# Fitting a minibinder to RelE

The starting design is a 94-residue minibinder, rich in acidic residues, for which modelling finds no reliable placement on its target, the RelE protein from Nitrosopumilaceae. All structures and binding effects here are computed predictions, not measurements.

Target sequence: MKWTAIWSPRAQIELDKLPPEDIKRILKKTDDVEENPFLYLERLINSPFFKFRVGYYRIIVDVVNDKLMLHLLKVKKRSRVYD

Starting binder: GEEEEEEEREDREDTVEFIVYIVVEMLEANGEDNEEIVDRVAEIIEEILKKNPGNRKQIIEELRELVSDNPKAKKIIEKAIEKAMKKLKEEESQ

Co-folded model of the target and the binder:
């Protein structure tokens, strides 16, 4: 059973703005998530959406179980307000 | 603790942003507003408002702020908020 990750146009724009090394890490992790999503996806607190992490980045996902699709909706650097 | 509160806030903010994102994508696919878009978005808004009873006003204001520059999305969001709030009021009255 294979899941397919689909980058939304907005998420693609956000991804393209990142440093190349970070883009590479995110895409590599996305491949791992496609192979076994439940190992990496965490549900957002009080939300129907999911996320996975790559370093300090959060990738927000809408999971479409019926179609085995992962819609990658946003790439956000975690705000570490603590720094 | 403080870190859990920050993660909850970030997750709420991300969810609100994605509600708007869904509206915009459905508008691009279907043109002007239609009842299916409003119904889908209202279900999502109802869910987040139900799970975040102490933050409903803030969530609604964030939704409105994100669509302030997009009249078509604003129309859908306002209709969806109205529908979601009506459903929540009915459920909480039981």
């Amino acid at each position: 059973m294979k899941w397919t990750a689909i980058w939304s146009p907005r998420a693609q724009i956000e991804l393209d703005k990142l440093p190349p090394e970070d883009i590479k890490r995110i895409l590599k992790k996305t491949d791992d998530v496609e192979e076994n999503p439940f190992l990496y996806l965490e549900r957002l607190i009080n939300s129907p959406f999911f996320k996975f992490r790559v370093g300090y980045y959060r990738i927000i996902v809408d999971v479409v179980n019926d179609k085995l699709m992962l819609h990658l909706l946003k790439v956000k650097k975690r705000s570490r307000v603590y720094d | 603790g403080e870190e859990e509160e920050e993660e909850e806030r970030e997750d709420r903010e991300d969810t609100v942003e994605f509600i708007v994102y869904i509206v915009v994508e459905m508008l691009e696919a279907n043109g002007e507003d239609n009842e299916e878009i409003v119904d889908r978005v209202a279900e999502i808004i109802e869910e987040i408002l139900k799970k975040n009873p102490g933050n409903r006003k803030q969530i609604i204001e964030e939704l409105r702020e994100l669509v302030s520059d997009n009249p078509k999305a604003k129309k859908i969001i306002e209709k969806a908020i109205e529908k979601a709030m009506k459903k929540l009021k009915e459920e909480e009255s039981q």

Each candidate carries replacements in the binder and is compared with the template, the best design so far.

## Glu3 to Trp

Does Glu3 to Trp strengthen the binder's hold? No, predicted binding stays roughly where it was. A large aromatic ring early in the first helix leaves the binder without a settled position.

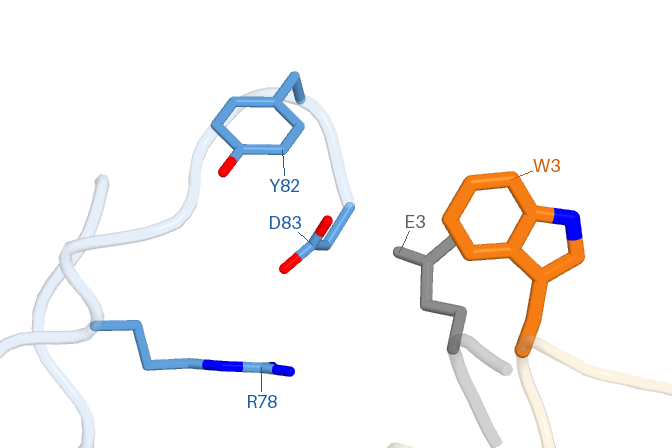
Glu3 to Trp with target Arg78, Tyr82 and Asp83, showing the old side chain in gray, the new in orange and target residues in blue. In every panel, a dashed line is a polar contact in that particular model; the text counts only contacts that most of the models share.

## Glu7 to Gln

Would Glu7 to Gln be a gain or a loss? Neither, by prediction. The amide removes a first-helix charge while keeping the shape, and the placement remains uncertain.

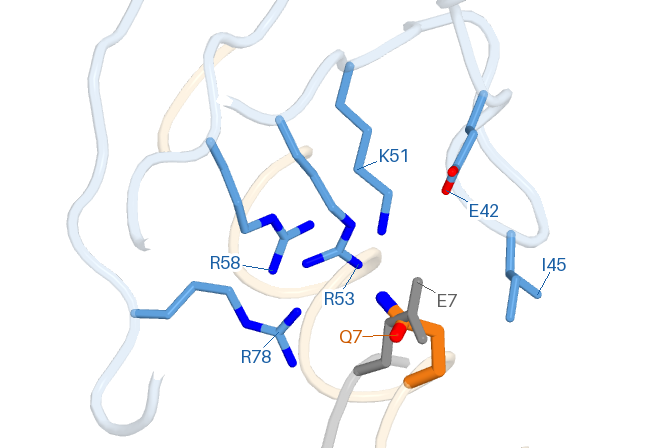
Glu7 to Gln with target Glu42, Ile45, Lys51 and Arg53.

## Glu17 to Asp

Will Glu17 to Asp let the binder engage more strongly? No, the modelled strength is about the same. Shortening this first-helix acid still gives no dependable interface to examine.

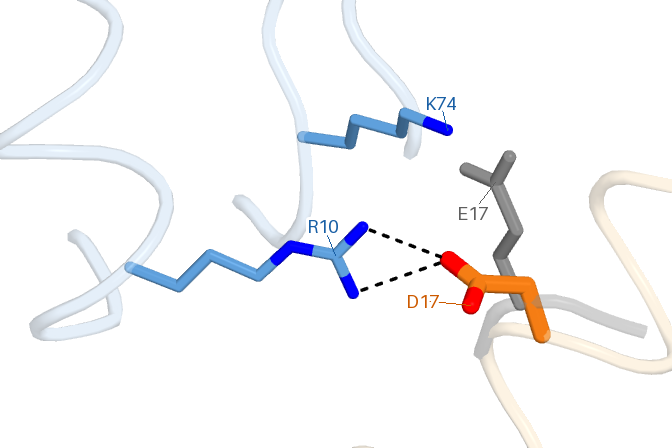
Glu17 to Asp with target Arg10 and Lys74.

## Arg9 to Gln

Would you order Arg9 to Gln as a better or worse binder? Neither, as expected binding is similar. The first helix loses a positive charge, but the docking stays unresolved.

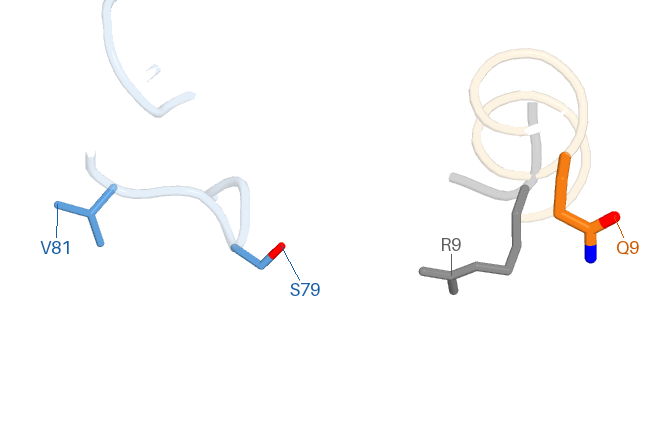
Arg9 to Gln with target Ser79 and Val81.

## Ile44 to Lys

Is Ile44 to Lys likely to strengthen binding? Yes, the prediction improves, and this candidate becomes the template. The binder now takes a defined position, with Lys44, in its second helix, resting against target Pro48 and Phe49 and forming a salt bridge to target Asp62. Lysine probably suits this spot because its hydrocarbon stem covers the rings while its charged tip reaches the acid.

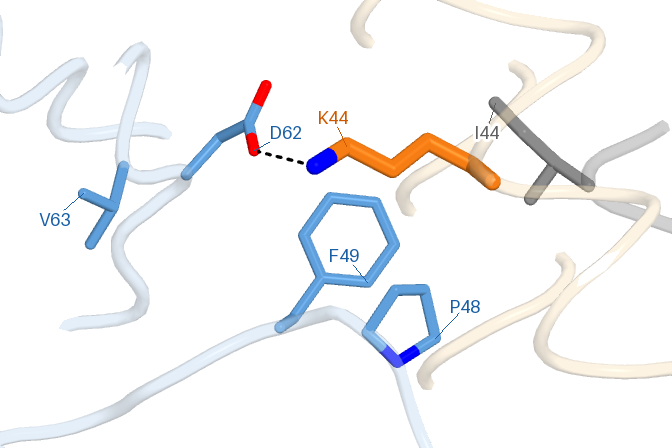
Ile44 to Lys with target Pro48, Phe49 and Asp62.

## Glu10 to Ser and Lys44 to Val

Should Glu10 to Ser with Lys44 to Val be considered a gain? No, the pair loses predicted binding, and the placement becomes uncertain again. Glu10, in the first helix, has no consistent target partner in the template, whereas valine at 44 cannot make lysine's salt bridge. That makes Val44 the likelier cause, though the two replacements are not separated.

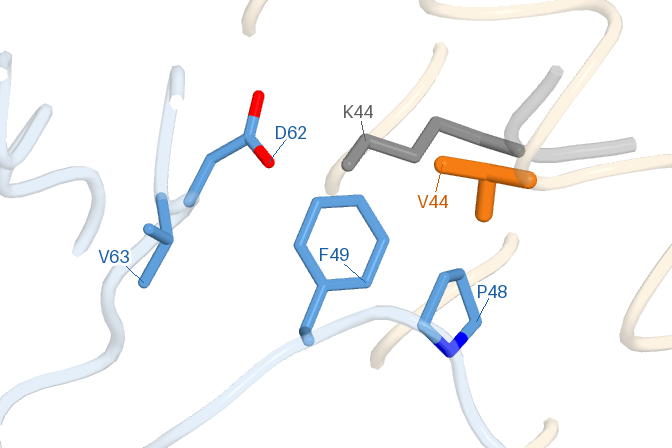
Lys44 to Val, laid onto the template's pose, with target Pro48, Phe49 and Asp62.

## Asn52 to Met

Does Asn52 to Met tighten the hold? No, computed binding hardly moves. In the template, this loop asparagine hydrogen-bonds to the backbone of target Asn46. Methionine leans on the same residue instead, apparently an even trade.

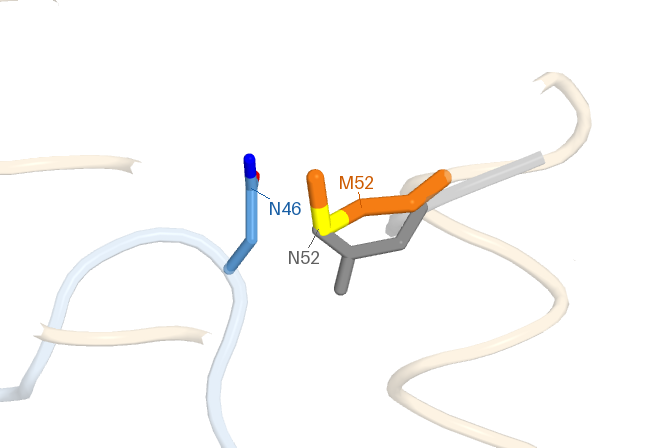
Asn52 to Met with target Asn46.

## Ile19 to Thr

Would Ile19 to Thr be a gain or a loss? Neither is predicted. Isoleucine in the first helix lies against target Phe49, which the smaller, polar threonine only grazes. Binder Glu10 and Asp11 gain salt bridges to target Arg58 and Lys51, perhaps offsetting lost contacts along the target's Ile45 to Pro48 loop.

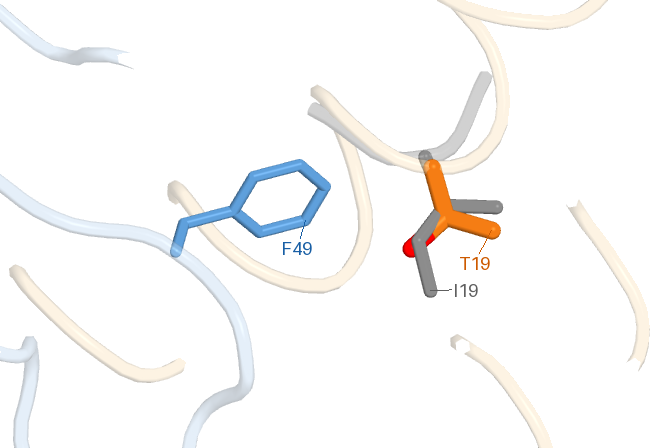
Ile19 to Thr with target Phe49.

## Glu7 to Ser and Glu47 to Asp

Will Glu7 to Ser with Glu47 to Asp engage the target more strongly? No, about as strongly in the model. Serine gives up most of Glu7's contact with target Ile45. In the second helix, Asp47 keeps the packing on target Pro48 but loses the salt bridge to target Arg43. Neither lost contact appears essential.

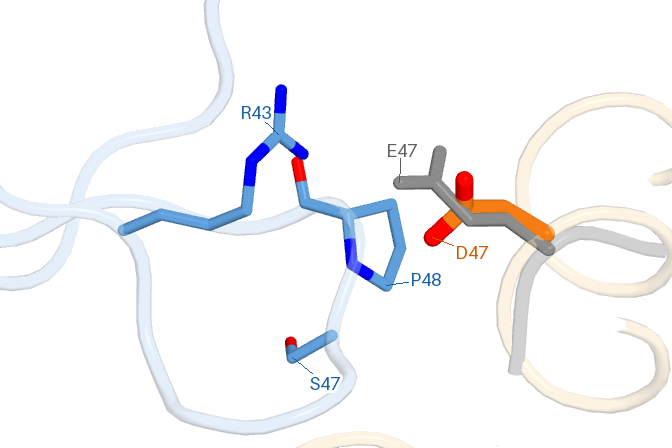
Glu47 to Asp with target Arg43, Ser47 and Pro48.

## Phe18 to Asp

Does Phe18 to Asp bind better or worse? Its predicted binding is about the same. The first-helix ring sits against target Phe49, Ile60 and Lys74. Aspartate still touches Phe49 and pairs with target Arg10 and Lys74, while binder contacts with target Ile45 and Asn46 are lost. The ring seems dispensable.

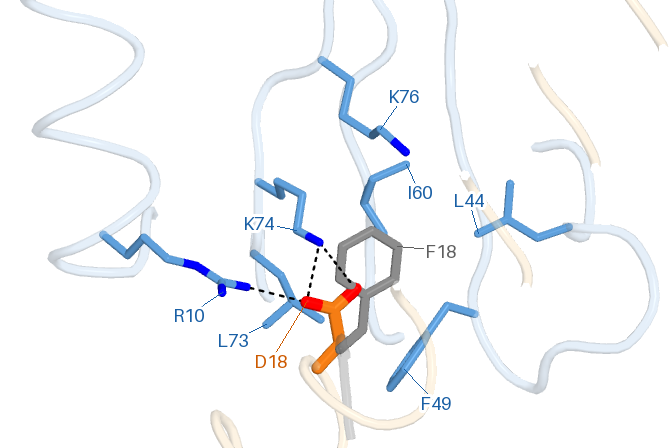
Phe18 to Asp with target Arg10, Phe49, Ile60 and Lys74.

## Asn52 to Lys

Is Asn52 to Lys likely to strengthen binding? No, it is predicted to weaken it greatly, and the binder no longer docks reliably. Losing the hydrogen bond to target Asn46 cannot be the whole reason, since methionine loses it too. The positive charge may be unwelcome here, but the contacts do not establish why.

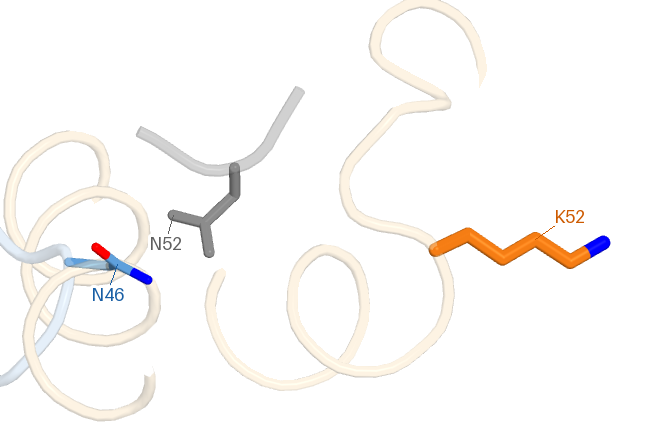
Asn52 to Lys, laid onto the template's pose, with target Asn46.

## Lys51 to Arg

Should Lys51 to Arg count as a gain? No, the computed effect is neutral. This second-helix lysine rests on target Asn46, and arginine extends the contact to target Arg43 and Ser47. Repulsion from Arg43 may cancel the extra packing.

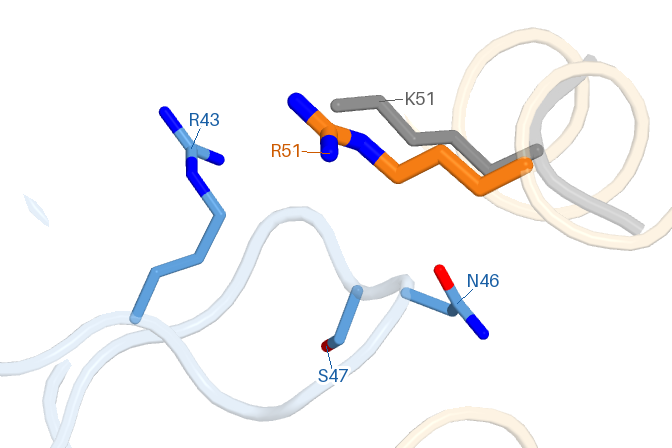
Lys51 to Arg with target Arg43, Asn46 and Ser47.

## Glu47 to Arg

Does Glu47 to Arg strengthen the hold? No, expected binding stays level. Attraction to target Arg43 gives way to neighbouring like charges, but arginine keeps the contact with target Pro48 and hydrogen-bonds to the backbone of target Ser47. As with aspartate, the salt bridge looks optional.

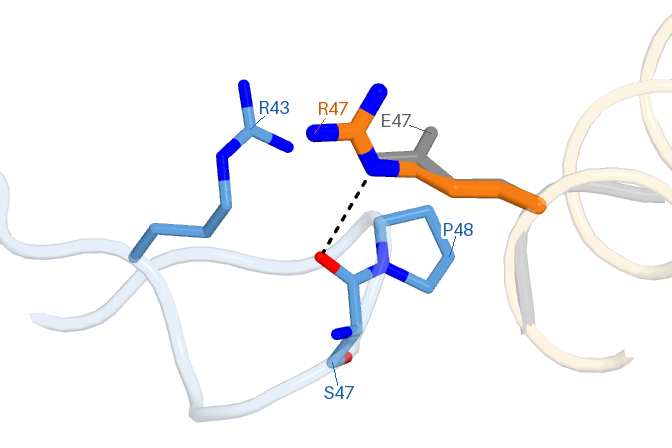
Glu47 to Arg with target Arg43, Ser47 and Pro48.

## Phe18 to Ala

Would Phe18 to Ala be a gain or a loss? A large predicted gain, making this candidate, with Lys44 retained, the template. Alanine still touches target Phe49 but lets go of target Ile60 and Lys74. Binder Glu10 and Asp11 bridge to target Arg58 and Lys51, though those pairs also appear with Thr19 without benefit. Perhaps the ring crowds the interface, and alanine relieves this without placing a charge beside Phe49, as aspartate does.

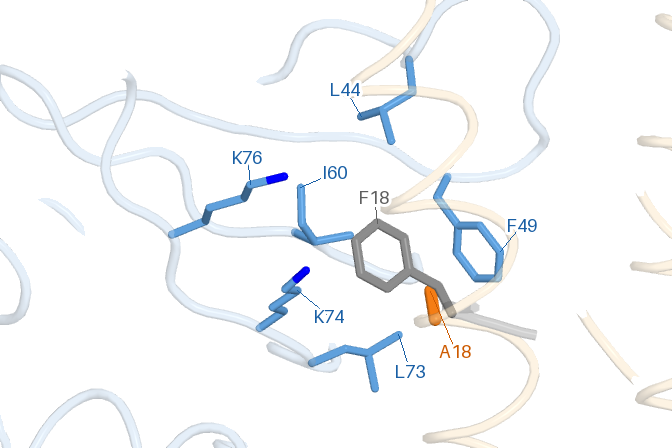
Phe18 to Ala with target Phe49, Ile60, Leu73 and Lys74.

## Asp14 to Met and Arg40 to Phe

Will Asp14 to Met with Arg40 to Phe engage more strongly? No, less strongly by prediction. Asp14, in the first helix, pairs with target Arg58, Lys74 and Lys76, while methionine offers only packing against target Leu44, Ile60 and Lys76. In the second helix, Phe40 scarcely reaches target Asp62, the salt-bridge partner of Arg40. New polar contacts from binder Glu17 and Tyr21 apparently fail to compensate, and either replacement could be responsible.

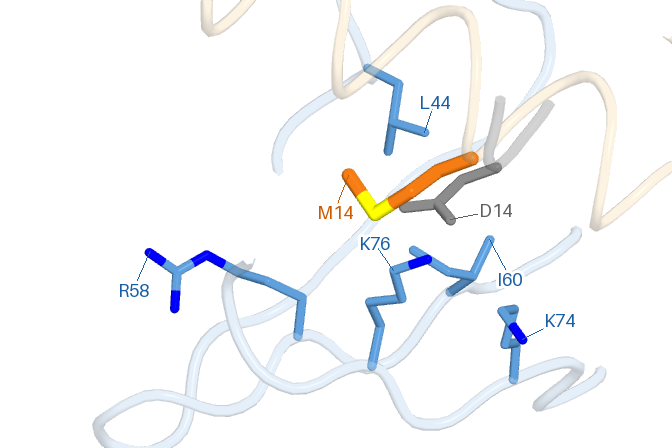
Asp14 to Met with target Leu44, Arg58, Ile60, Lys74 and Lys76.

## Glu25 to Asp and Ile48 to Leu

Does Glu25 to Asp with Ile48 to Leu bind better or worse? Better, in the model, so this candidate becomes the template. The shorter first-helix acid trades a hydrogen bond to target His71 for bonds to target Ser8 and the backbone of target Arg10, staying against target Pro9. Leu48, in the second helix, only brushes the target, much like isoleucine. Binder Ala18, Tyr21 and Lys51 gain contacts with target Leu73, Glu14 and Ser47, respectively. The fit may be snugger overall, but neither replacement can take sole credit.

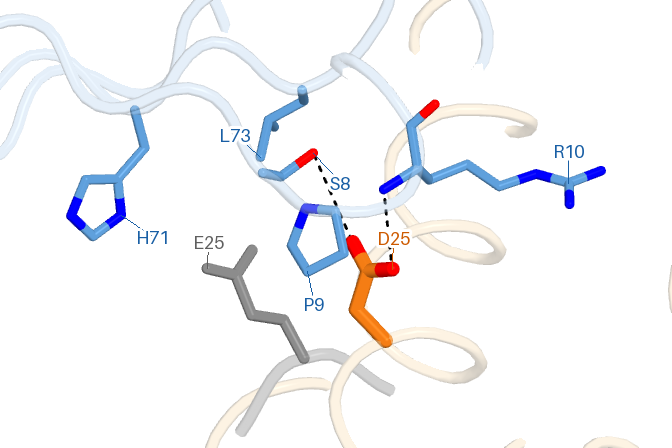
Glu25 to Asp with target Ser8, Pro9, Arg10 and His71.

## What RelE wants from a binder

The best design carries Ile44 to Lys, Phe18 to Ala, Glu25 to Asp and Ile48 to Leu. It is predicted to bind far better than the start, with a confidently modelled interface.

Final binder: GEEEEEEEREDREDTVEAIVYIVVDMLEANGEDNEEIVDRVAEKIEELLKKNPGNRKQIIEELRELVSDNPKAKKIIEKAIEKAMKKLKEEESQ

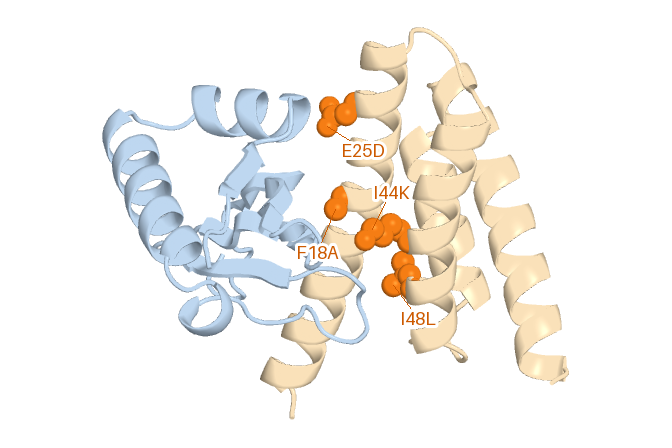
The final complex, with the target in pale blue, the binder in pale orange and side chains that differ from the start as orange spheres.

The predictions most clearly favor lysine at binder position 44, reaching past target Pro48 and Phe49 to Asp62, and a small, uncharged alanine at 18. Ala18 joins binder Ile19 and Ile22 around target Phe49.

Along the first helix, the modelled interface pairs acids at 7, 10, 11, 13, 14 and 17 with the target's basic Lys51, Arg53, Arg58, Lys74 and Lys76, although these acids are not individually shown to be necessary. Asp25 and Leu48 are favored as a pair.

Binder positions 47 and 51 tolerate the alternatives tried, and 52 accepts asparagine or methionine. The predictions argue against lysine at 52, a return to branched hydrophobic residues at 44, and exchanging both Asp14 and Arg40 for nonpolar side chains.